# Shaping a two-helix minibinder against a PilT domain protein

A tryptophan, with the largest side chain a protein can offer, sits on a helix at one end of this binding site. Beyond it lie a stretch of small hydrophobic residues, a tyrosine and a pair of aspartates. The target is a bacterial PilT protein domain protein, and the binder is a 64-residue minibinder with two helices.

Target sequence: MKSYVFDTNILLRYFLEDLEIHYAKAVEVVREIEDEKAIGRLSIVVVAETIWTFGSVYKLNRNIILEQLLQLIALKNMRIIETKKNILMEVLKKMIKNKFDFVDNYLSEIASKKEIFSFDKDFEKLFR

Starting binder: NEDEEALAAAMRALRAALKEVLRAAEEYDGDNDELLLALYRAYKSAKKDVKDVLDRIQRKRERQ

Predicted structure:
């Protein structure tokens, strides 16, 4: 079965739809994964960078990309390289409800499961 | 140009710092608090550096 490793560029093209030919190729890849004809592999590093770029470089509401990422990650054949899919989905759901960045929310979720306490004032706010 | 190169360099540094803090978080078992904190602070610094470059670029555009 074919395997695709997603990078930030592919995700941005898919979500922004700003370059027709590049968007069409990204849609084709996602469709193969939806049809269970391919596996998608996605790094949490790429997820973090995509979210930051969407908000900071393109100046778009980050909740848009968070909801779209949740839909993409929910696909059966999407696999997360570093962690379990449900952990990543909970991190993204937290981000919809607060103003902290991906790393802050990721550390909060990991710390909760490993009983890690915060090292920074901003990070401590996530545990309360 | 120089602003684009500065932004690309800052973005590469941010991506590298991001990889390191997330890797450390995945490997964290209670024995590397100081490393995780140092990497977290380095990530925050790299994020600020990108923001500073973006703000400088925006200010130049607003003057023109």
């Amino acid at each position: 079965m074919k395997s695709y490793v997603f990078d930030t560029n592919i995700l941005l093209r898919y979500f922004l739809e700003d370059l027709e030919i590049h968007y069409a190729k990204a849609v084709e890849v996602v469709r193969e994964i939806e049809d269970e004809k391919a596996i998608g592999r996605l790094s949490i590093v790429v997820v973090a960078e995509t979210i930051w770029t969407f908000g900071s470089v393109y100046k778009l509401n980050r909740n848009i990309i968070l909801e779209q990422l949740l839909q993409l990650i929910a696909l059966k054949n999407m696999r997360i390289i570093e962690t379990k899919k449900n952990i990543l989905m909970e991190v993204l759901k937290k981000m919809i409800k607060n103003k902290f960045d991906f790393v802050d929310n990721y550390l909060s979720e990991i710390a909760s499961k490993k009983e890690i306490f915060s090292f920074d004032k901003d990070f401590e706010k996530l545990f309360r | 140009n120089e602003d684009e190169e500065a932004l690309a360099a800052a973005m590469r540094a941010l991506r590298a710092a991001l990889k390191e803090v997330l890797r450390a978080a995945e490997e964290y078992d209670g024995d590397n608090d100081e490393l995780l904190l140092a990497l977290y602070r380095a990530y925050k610094s790299a994020k600020k550096d990108v923001k500073d470059v973006l703000d400088r670029i925006q200010r130049k555009r607003e003057r023109q």

All structures and outcomes here are computer predictions, with no binding measured in the lab. Each trial makes mutations in the parent, the best binder so far, and is compared with it.

At the start, the binder's first helix runs from the target's Trp52 past Val45 to Tyr106. Its second helix faces the target's Leu107, Val103, Asp104 and Asp101 on the way back to Trp52.

## 1. Asp33→Glu/Tyr40→Asn

The binder's Asp33 grazes the target's Phe119, while Tyr40 rests on the target's Val103 and Leu107 and hydrogen-bonds to Asp104. With both replaced, predicted affinity decreases.

Glu33 reaches the target's Phe123, but Asn40 only brushes Val103, and the binder's Tyr43 and Lys44 each lose a contact with the target's Asp101. Asparagine is probably too short to replace tyrosine's ring and hydroxyl.

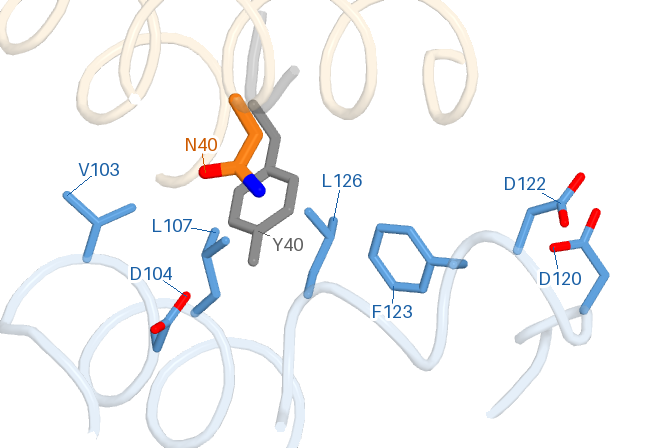
Tyr40→Asn near the target's Val103, Asp104 and Leu107, with the old side chain in gray, the new one in orange and target residues in blue. In every panel, a dashed line is a polar contact in that particular model; the discussion ignores those that don't recur across predictions.

## 2. Tyr28→Asp/Tyr40→Phe

In the binder's loop, Tyr28 lies against the target's Ile116 and makes a backbone hydrogen bond to Lys114. Tyr40 again gives up the hydroxyl that meets the target's Asp104. The pair is predicted to impair binding severely.

Phe40 keeps the hydrophobic contacts without the hydrogen bond. Asp28 finds no steady partner, and the binder's Glu26 also lets go of Lys114. Since Phe40 preserves more than Asn40 did, the loop mutation probably contributes to the larger drop.

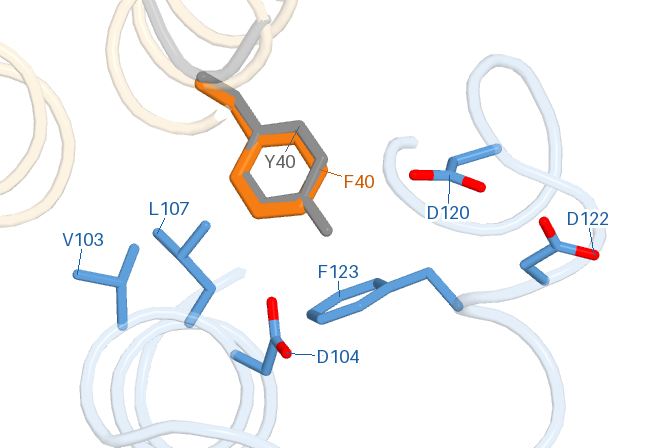
Tyr40→Phe beside the target's Val103, Asp104 and Leu107.

## 3. Leu18→Glu/Leu22→Val/Tyr28→Leu/Leu54→Gln

Leu18 covers the target's Val45, Ala48 and Glu49, and Leu22 nestles among Ile44, Val45, Phe102 and Tyr106. The binder's Tyr28 holds the target's Lys114 and Ile116, while Leu54 skims Trp52 and Ser56. Predicted affinity decreases sharply.

Glu18 touches only Val103, Val22 keeps just Ile44 and Tyr106, and Leu28 disengages, though Gln54 settles on Trp52. A likely cost is putting an acid on a mostly hydrophobic patch, near the target's own Glu49.

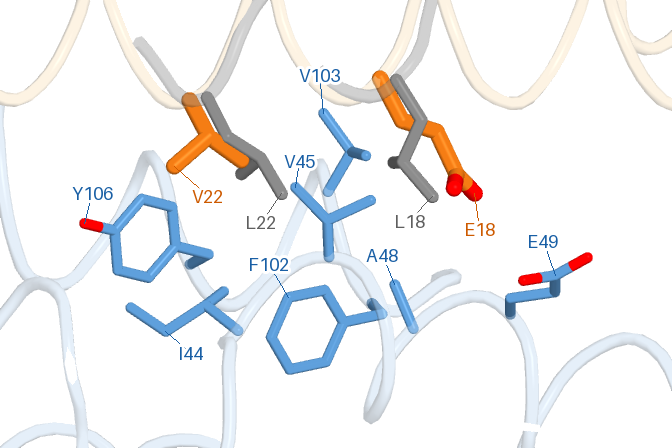
Leu22→Val and Leu18→Glu with the target's Ile44, Val45, Glu49 and Tyr106.

## 4. Glu26→Thr/Gln58→Asp

The binder's Glu26 presses against the target's Glu82 and Tyr106, hydrogen-bonding to Tyr106 and, through the backbone, to Lys114. Gln58 has no steady partner. These mutations are predicted to improve binding, and the variant becomes the parent.

Thr26 keeps only the Tyr106 bond, Asp58 forms a salt bridge with the target's Lys59, and the binder's Leu22 gains the target's Val103. Removing an acid from beside Glu82 may help, as may the new charge pair.

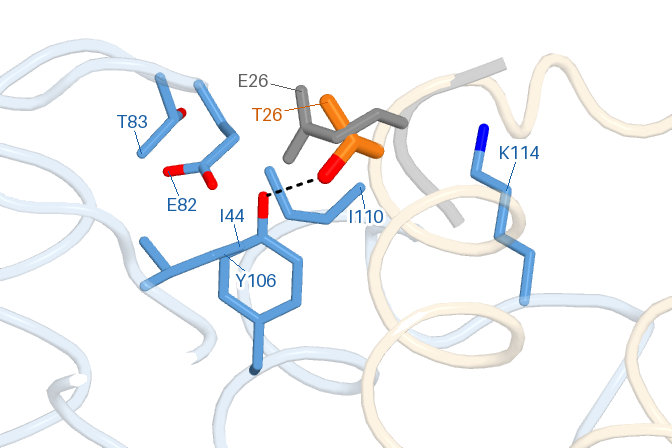
Glu26→Thr near the target's Glu82, Tyr106 and Lys114.

## 5. Met11→Ile/Thr26→Tyr

The binder's Met11 leans on the target's Trp52, and Thr26 hydrogen-bonds to Tyr106. This combination is predicted to be very damaging.

Ile11 hardly reaches Trp52. Tyr26 trades the Tyr106 bond for packing on the target's Glu82 and a bond to its backbone, and the binder's Ala25 slips off the target's Leu107. The large ring may keep this end of the helix from seating closely.

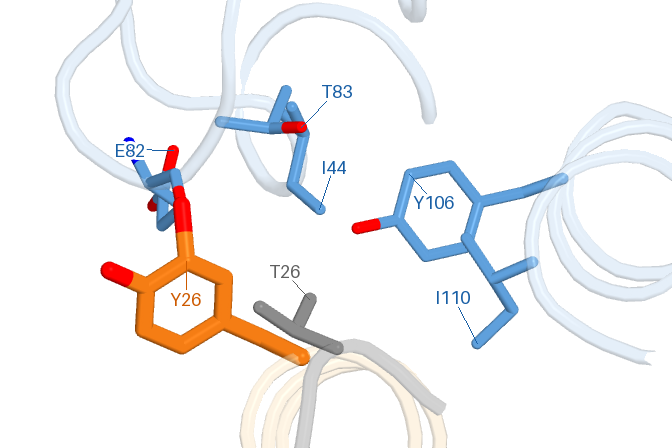
Thr26→Tyr with the target's Ile44, Glu82 and Tyr106.

## 6. Asp33→Asn/Leu36→Ile

The binder's Asp33 just touches the target's Phe119, and Leu36 sits on Leu107. Predicted affinity is essentially unchanged, so the parent stays.

Asn33 brushes the target's Asp120, and Ile36 keeps only a light contact with Leu107. Somewhat looser packing seems acceptable here with a hydrophobic residue of the same size.

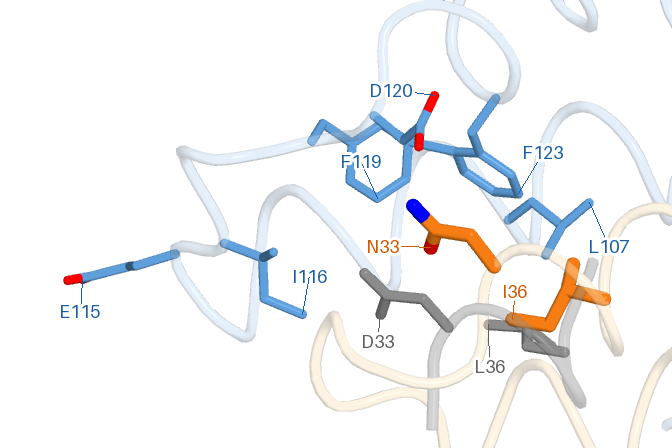
Asp33→Asn and Leu36→Ile near the target's Leu107, Phe119 and Asp120.

## 7. Leu14→Met/Lys19→Glu/Asp29→Gly/Lys51→Glu

The binder's Leu14 lies on the target's Trp52 and Lys19 on Val45, while Asp29 and Lys51 make no lasting contact. Predicted affinity increases, and all four mutations pass into the new parent.

Met14 and Glu19 keep the same partners, Gly29 stays clear of the target, and Glu51 grazes Trp52, which the binder's Lys47 leaves. These contacts do not explain the gain. Glycine might ease the turn between the helices, but no mutation is tested alone.

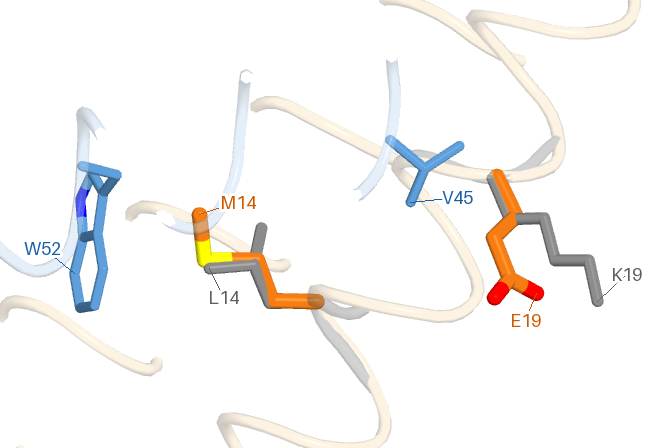
Leu14→Met and Lys19→Glu with the target's Trp52 and Val45.

## 8. Met11→Gln/Arg15→His/Leu18→Phe/Val50→Ala

The binder's Arg15 touches the target's Val45 and forms a salt bridge with Glu49, next to where Leu18 packs. Val50 rests on the target's Trp52, which Met11 now only skims. The set is predicted to impair binding greatly.

Gln11 and Ala50 both contact Trp52, but His15 loses the salt bridge. Phe18 spreads onto the target's Ile44, Phe102 and Val103, while the binder's Leu22 loses Val45 and Phe102. The ring may simply be crowding out its neighbor.

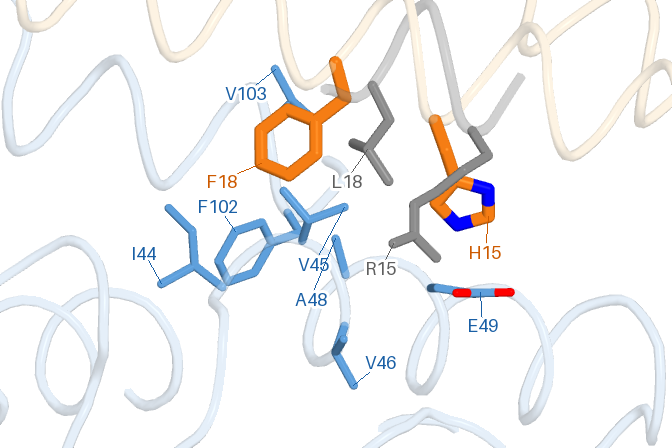
Leu18→Phe and Arg15→His among the target's Val45, Ala48, Glu49 and Phe102.

## 9. Leu22→Lys/Ala25→Leu/Leu37→Gln/Val50→Leu

Leu22 fills the hydrophobic patch between the target's Ile44 and Tyr106, and Ala25 fits against Tyr106 and Leu107. The binder's Leu37 meets the target's Phe119, and Val50 meets Trp52. Predicted affinity decreases steeply.

No reliable bound arrangement emerges, so the new contacts are unknown. Burying a charge at 22 and adding bulk at 25 are both plausible causes.

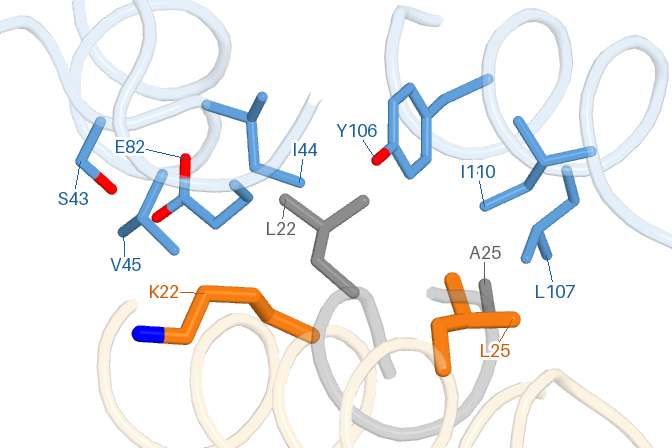
Leu22→Lys and Ala25→Leu with the target's Ile44, Val45, Tyr106 and Leu107.

## 10. Glu19→Arg/Leu22→Val/Leu36→Val/Val50→Ile

The binder's Glu19 touches the target's Val45, at the edge of the patch that Leu22 fills. Leu36 spans the target's Leu107 and Phe119, and Val50 lies on Trp52. Together, the mutations are predicted to be highly damaging.

Arg19 and Ile50 keep their partners. Val22, however, no longer reaches the target's Phe102, Val103 or Tyr106, and Val36 scarcely meets Leu107. Shortening both leucines probably leaves the interface underfilled.

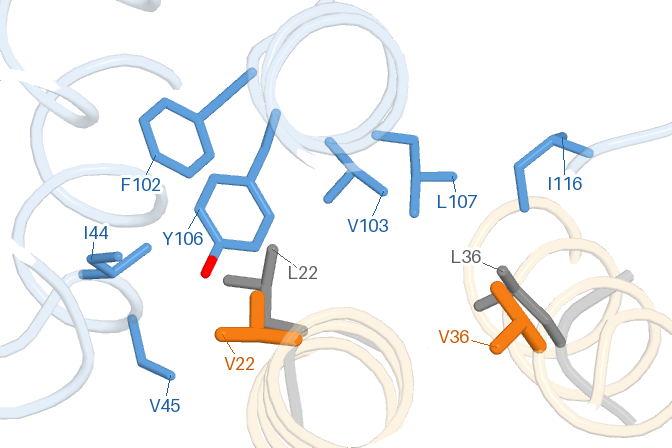
Leu22→Val and Leu36→Val near the target's Ile44, Phe102, Tyr106 and Leu107.

## 11. Met11→Arg/Met14→Gln/Glu20→Arg/Asp33→Thr

The binder's Met11 grazes the target's Trp52 and Met14 packs against it, while Glu20 and Asp33 have no steady partners. The mutations are predicted to be tolerated, with no gain to carry forward.

Arg11 hydrogen-bonds to the target's Thr53, Gln14 stays on Trp52, Thr33 brushes Asp120, and Arg20 remains free. This side of the tryptophan apparently accepts long polar side chains.

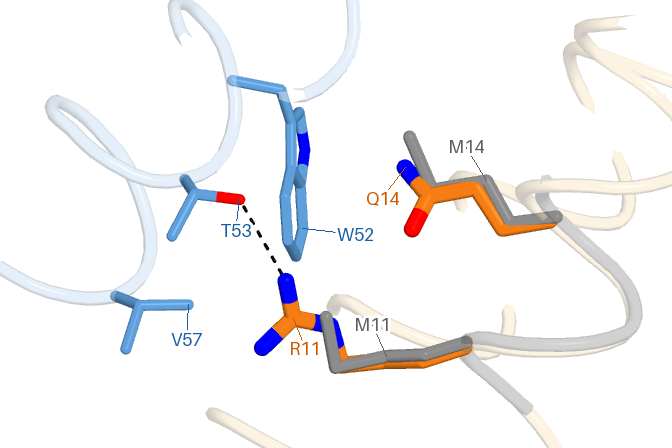
Met11→Arg and Met14→Gln beside the target's Trp52 and Thr53.

## 12. Thr26→Glu/Leu54→Arg

The binder's Thr26 bonds to the target's Tyr106, and Leu54 now packs against Trp52 and Ser56. Predicted affinity decreases by a wide margin.

Glu26 returns to the target's Glu82 without a Tyr106 hydrogen bond, and Arg54 shifts to Val57. The binder's Asp58 also loses its salt bridge to the target's Lys59. Like charges may be repelling at both ends, Glu26 near Glu82 and Arg54 near Lys59.

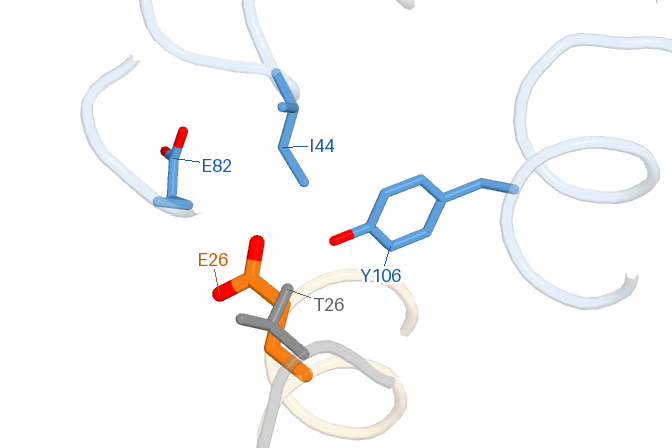
Thr26→Glu with the target's Ile44, Glu82 and Tyr106.

## 13. Ala13→Leu/Asp31→Arg

Neither Ala13, in the binder's first helix, nor Asp31, in its loop, has a steady target contact. Predicted affinity holds level, and the parent is kept.

Leu13 stays off the interface, and Arg31 only flicks past the target's Glu115. Both positions probably lie too far out to matter much.

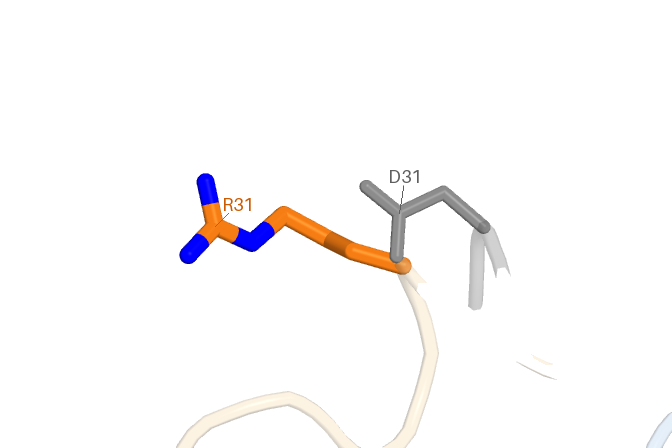
Asp31→Arg, with no target residue close enough to be drawn.

## 14. Met11→Arg/Asp31→Glu/Asp33→Ser/Asp58→Glu

The binder's Met11 skims the target's Trp52, Asp31 and Asp33 lack steady partners, and Asp58 pairs with the target's Lys59. Binding is predicted to stay much the same, and nothing is carried forward.

Arg11 again bonds to the target's Thr53, Glu31 grazes Phe119, and Ser33 stays free. Glu58 preserves the salt bridge, suggesting that either acid can serve there.

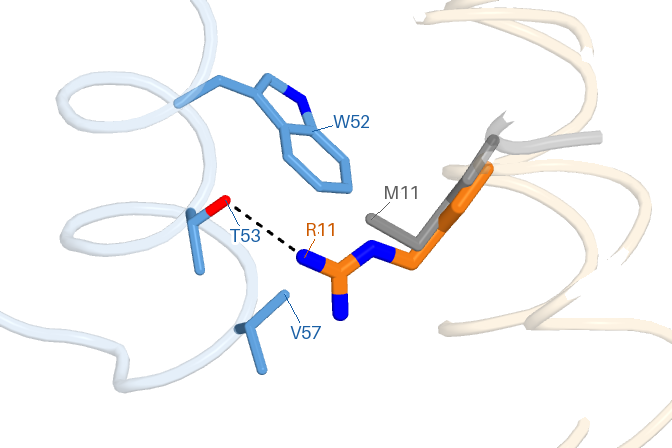
Met11→Arg near the target's Trp52, Thr53 and Val57.

## 15. Leu7→Phe/Asn32→Pro

The binder's Leu7 and its loop residue Asn32 make no lasting contact with the target. Their replacement is predicted to be neutral, leaving the parent in place.

Pro32 settles against the target's Ile116 and Phe123, and Phe7 brushes Val57. Meanwhile the binder's Ala25 leaves the target's Leu107 and Leu54 leaves Trp52, so gains and losses may cancel.

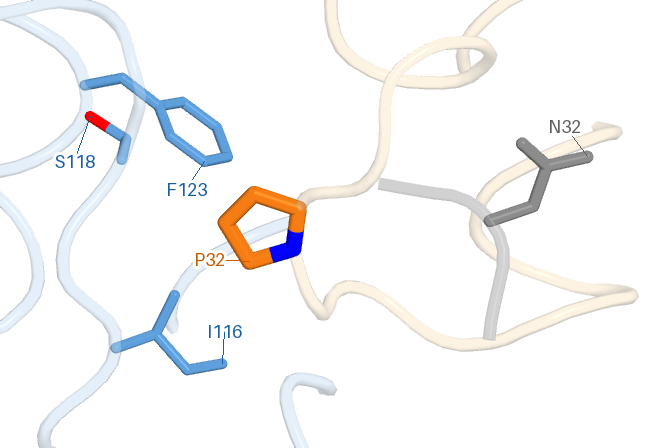
Asn32→Pro near the target's Ile116 and Phe123, with the old binder laid onto the new pose.

## 16. Ala25→Trp/Leu36→Tyr/Lys47→Asn/Val50→Ile

Ala25 and Leu36 both sit on the target's Leu107, flanked by Tyr106 and Phe119. The binder's Lys47 forms a salt bridge with the target's Asp101, and Val50 touches Trp52. This set is predicted to impair binding drastically.

The variant cannot be placed on the target with confidence. Two large rings probably cannot fit where alanine and leucine did, and asparagine cannot supply lysine's charge.

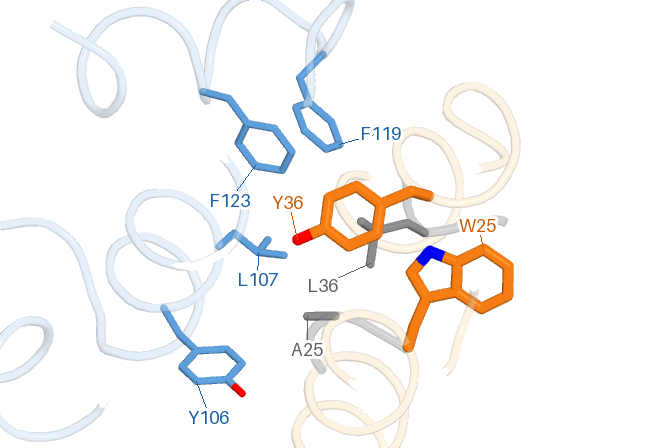
Leu36→Tyr and Ala25→Trp near the target's Tyr106, Leu107 and Phe119, with the variant laid onto the parent's pose.

## 17. Leu18→Ile/Glu19→Gln/Arg41→Trp/Glu51→Arg

Leu18 covers the target's Val45, Ala48 and Glu49, and Glu19 shares Val45. The binder's Arg41 is free, and Glu51 grazes the target's Trp52. Predicted affinity decreases.

Gln19 keeps Val45 and Trp41 finds no partner. Ile18 swaps Glu49 for the target's Val103, and the binder's Ala25 loses Tyr106 and Leu107. Arg51 bonds to the target's Ser56 but comes close to the positive Lys59. Either the altered packing or that repulsion could be responsible.

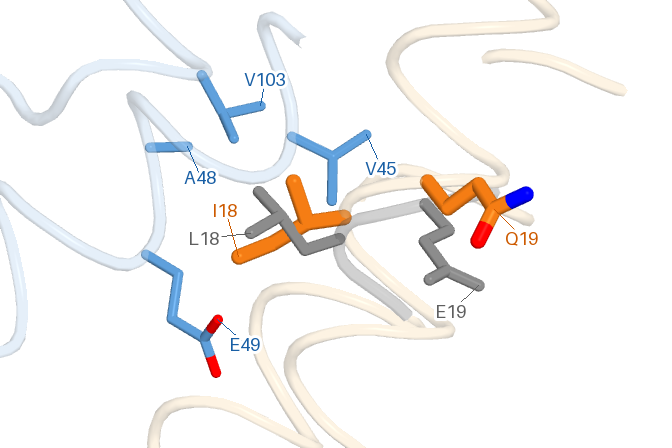
Leu18→Ile and Glu19→Gln with the target's Val45, Ala48, Glu49 and Val103.

## 18. Glu27→Gln/Arg41→Leu/Glu51→Asp/Leu54→Met

The binder's Glu27 and Arg41 have no steady partners, Glu51 skims the target's Trp52, and Leu54 lies on Trp52 and Ser56. The mutations are predicted to be damaging.

Gln27 and Asp51 behave like the residues they replace, while Leu41 gains the target's Phe119 and Met54 adds Val57. The binder's Lys47 loses its salt bridge to the target's Asp101, which may outweigh the extra packing.

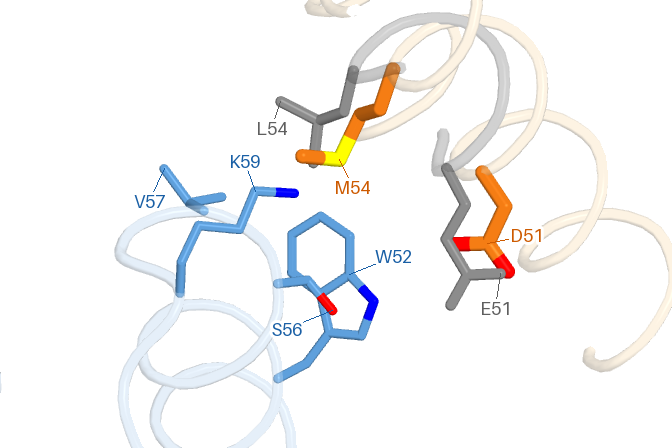
Leu54→Met and Glu51→Asp beside the target's Trp52, Ser56, Val57 and Lys59.

## The best design and what the target wants

The best design is the variant from trial 7, carrying Leu14→Met/Lys19→Glu/Glu26→Thr/Asp29→Gly/Lys51→Glu/Gln58→Asp. It is confidently placed on the target, and its predicted binding is far better than that of the starting binder.

Final binder: NEDEEALAAAMRAMRAALEEVLRAATEYGGDNDELLLALYRAYKSAKKDVEDVLDRIDRKRERQ

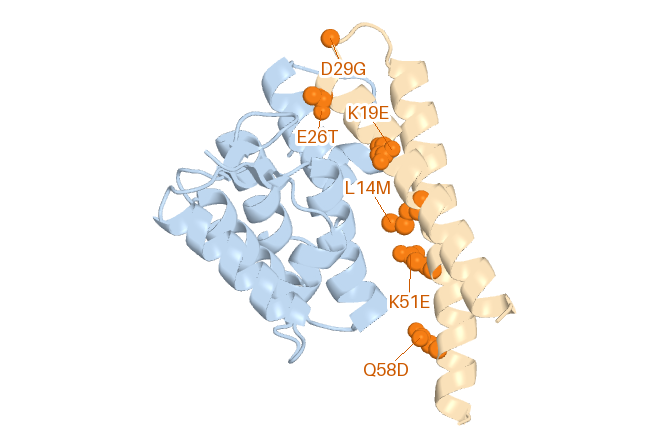
The whole final complex, with the target in pale blue, the binder in pale orange and side chains that differ from the start as orange spheres.

Because mutations always come in groups, the preferences at single positions are inferences. On the binder's first helix, the predictions favor leucines at 18 and 22 to fill the hydrophobic patch around the target's Val45. They also favor a small residue at 25, threonine at 26 to bond to the target's Tyr106, and Arg15 to pair with the target's Glu49.

On the second helix, they favor leucine or isoleucine at 36 against the target's Leu107, and tyrosine at 40 to cover Val103 while bonding to Asp104. The binder's Tyr43, Lys44 and Lys47 supply polar partners for the target's Asp101, and an acid at 58 meets the target's Lys59. Around the target's Trp52, the favored binder residues are Val50, Leu54 and a long side chain at 14. Binder positions 13 and 31 to 33 appear forgiving.

The predictions disfavor charge or altered shape at binder positions 18 and 22, bulk at 25 and 26, and like charges near the target's Glu82 or Lys59. Extra contacts at the rim bring no predicted gain when established packing or salt bridges are lost along the way.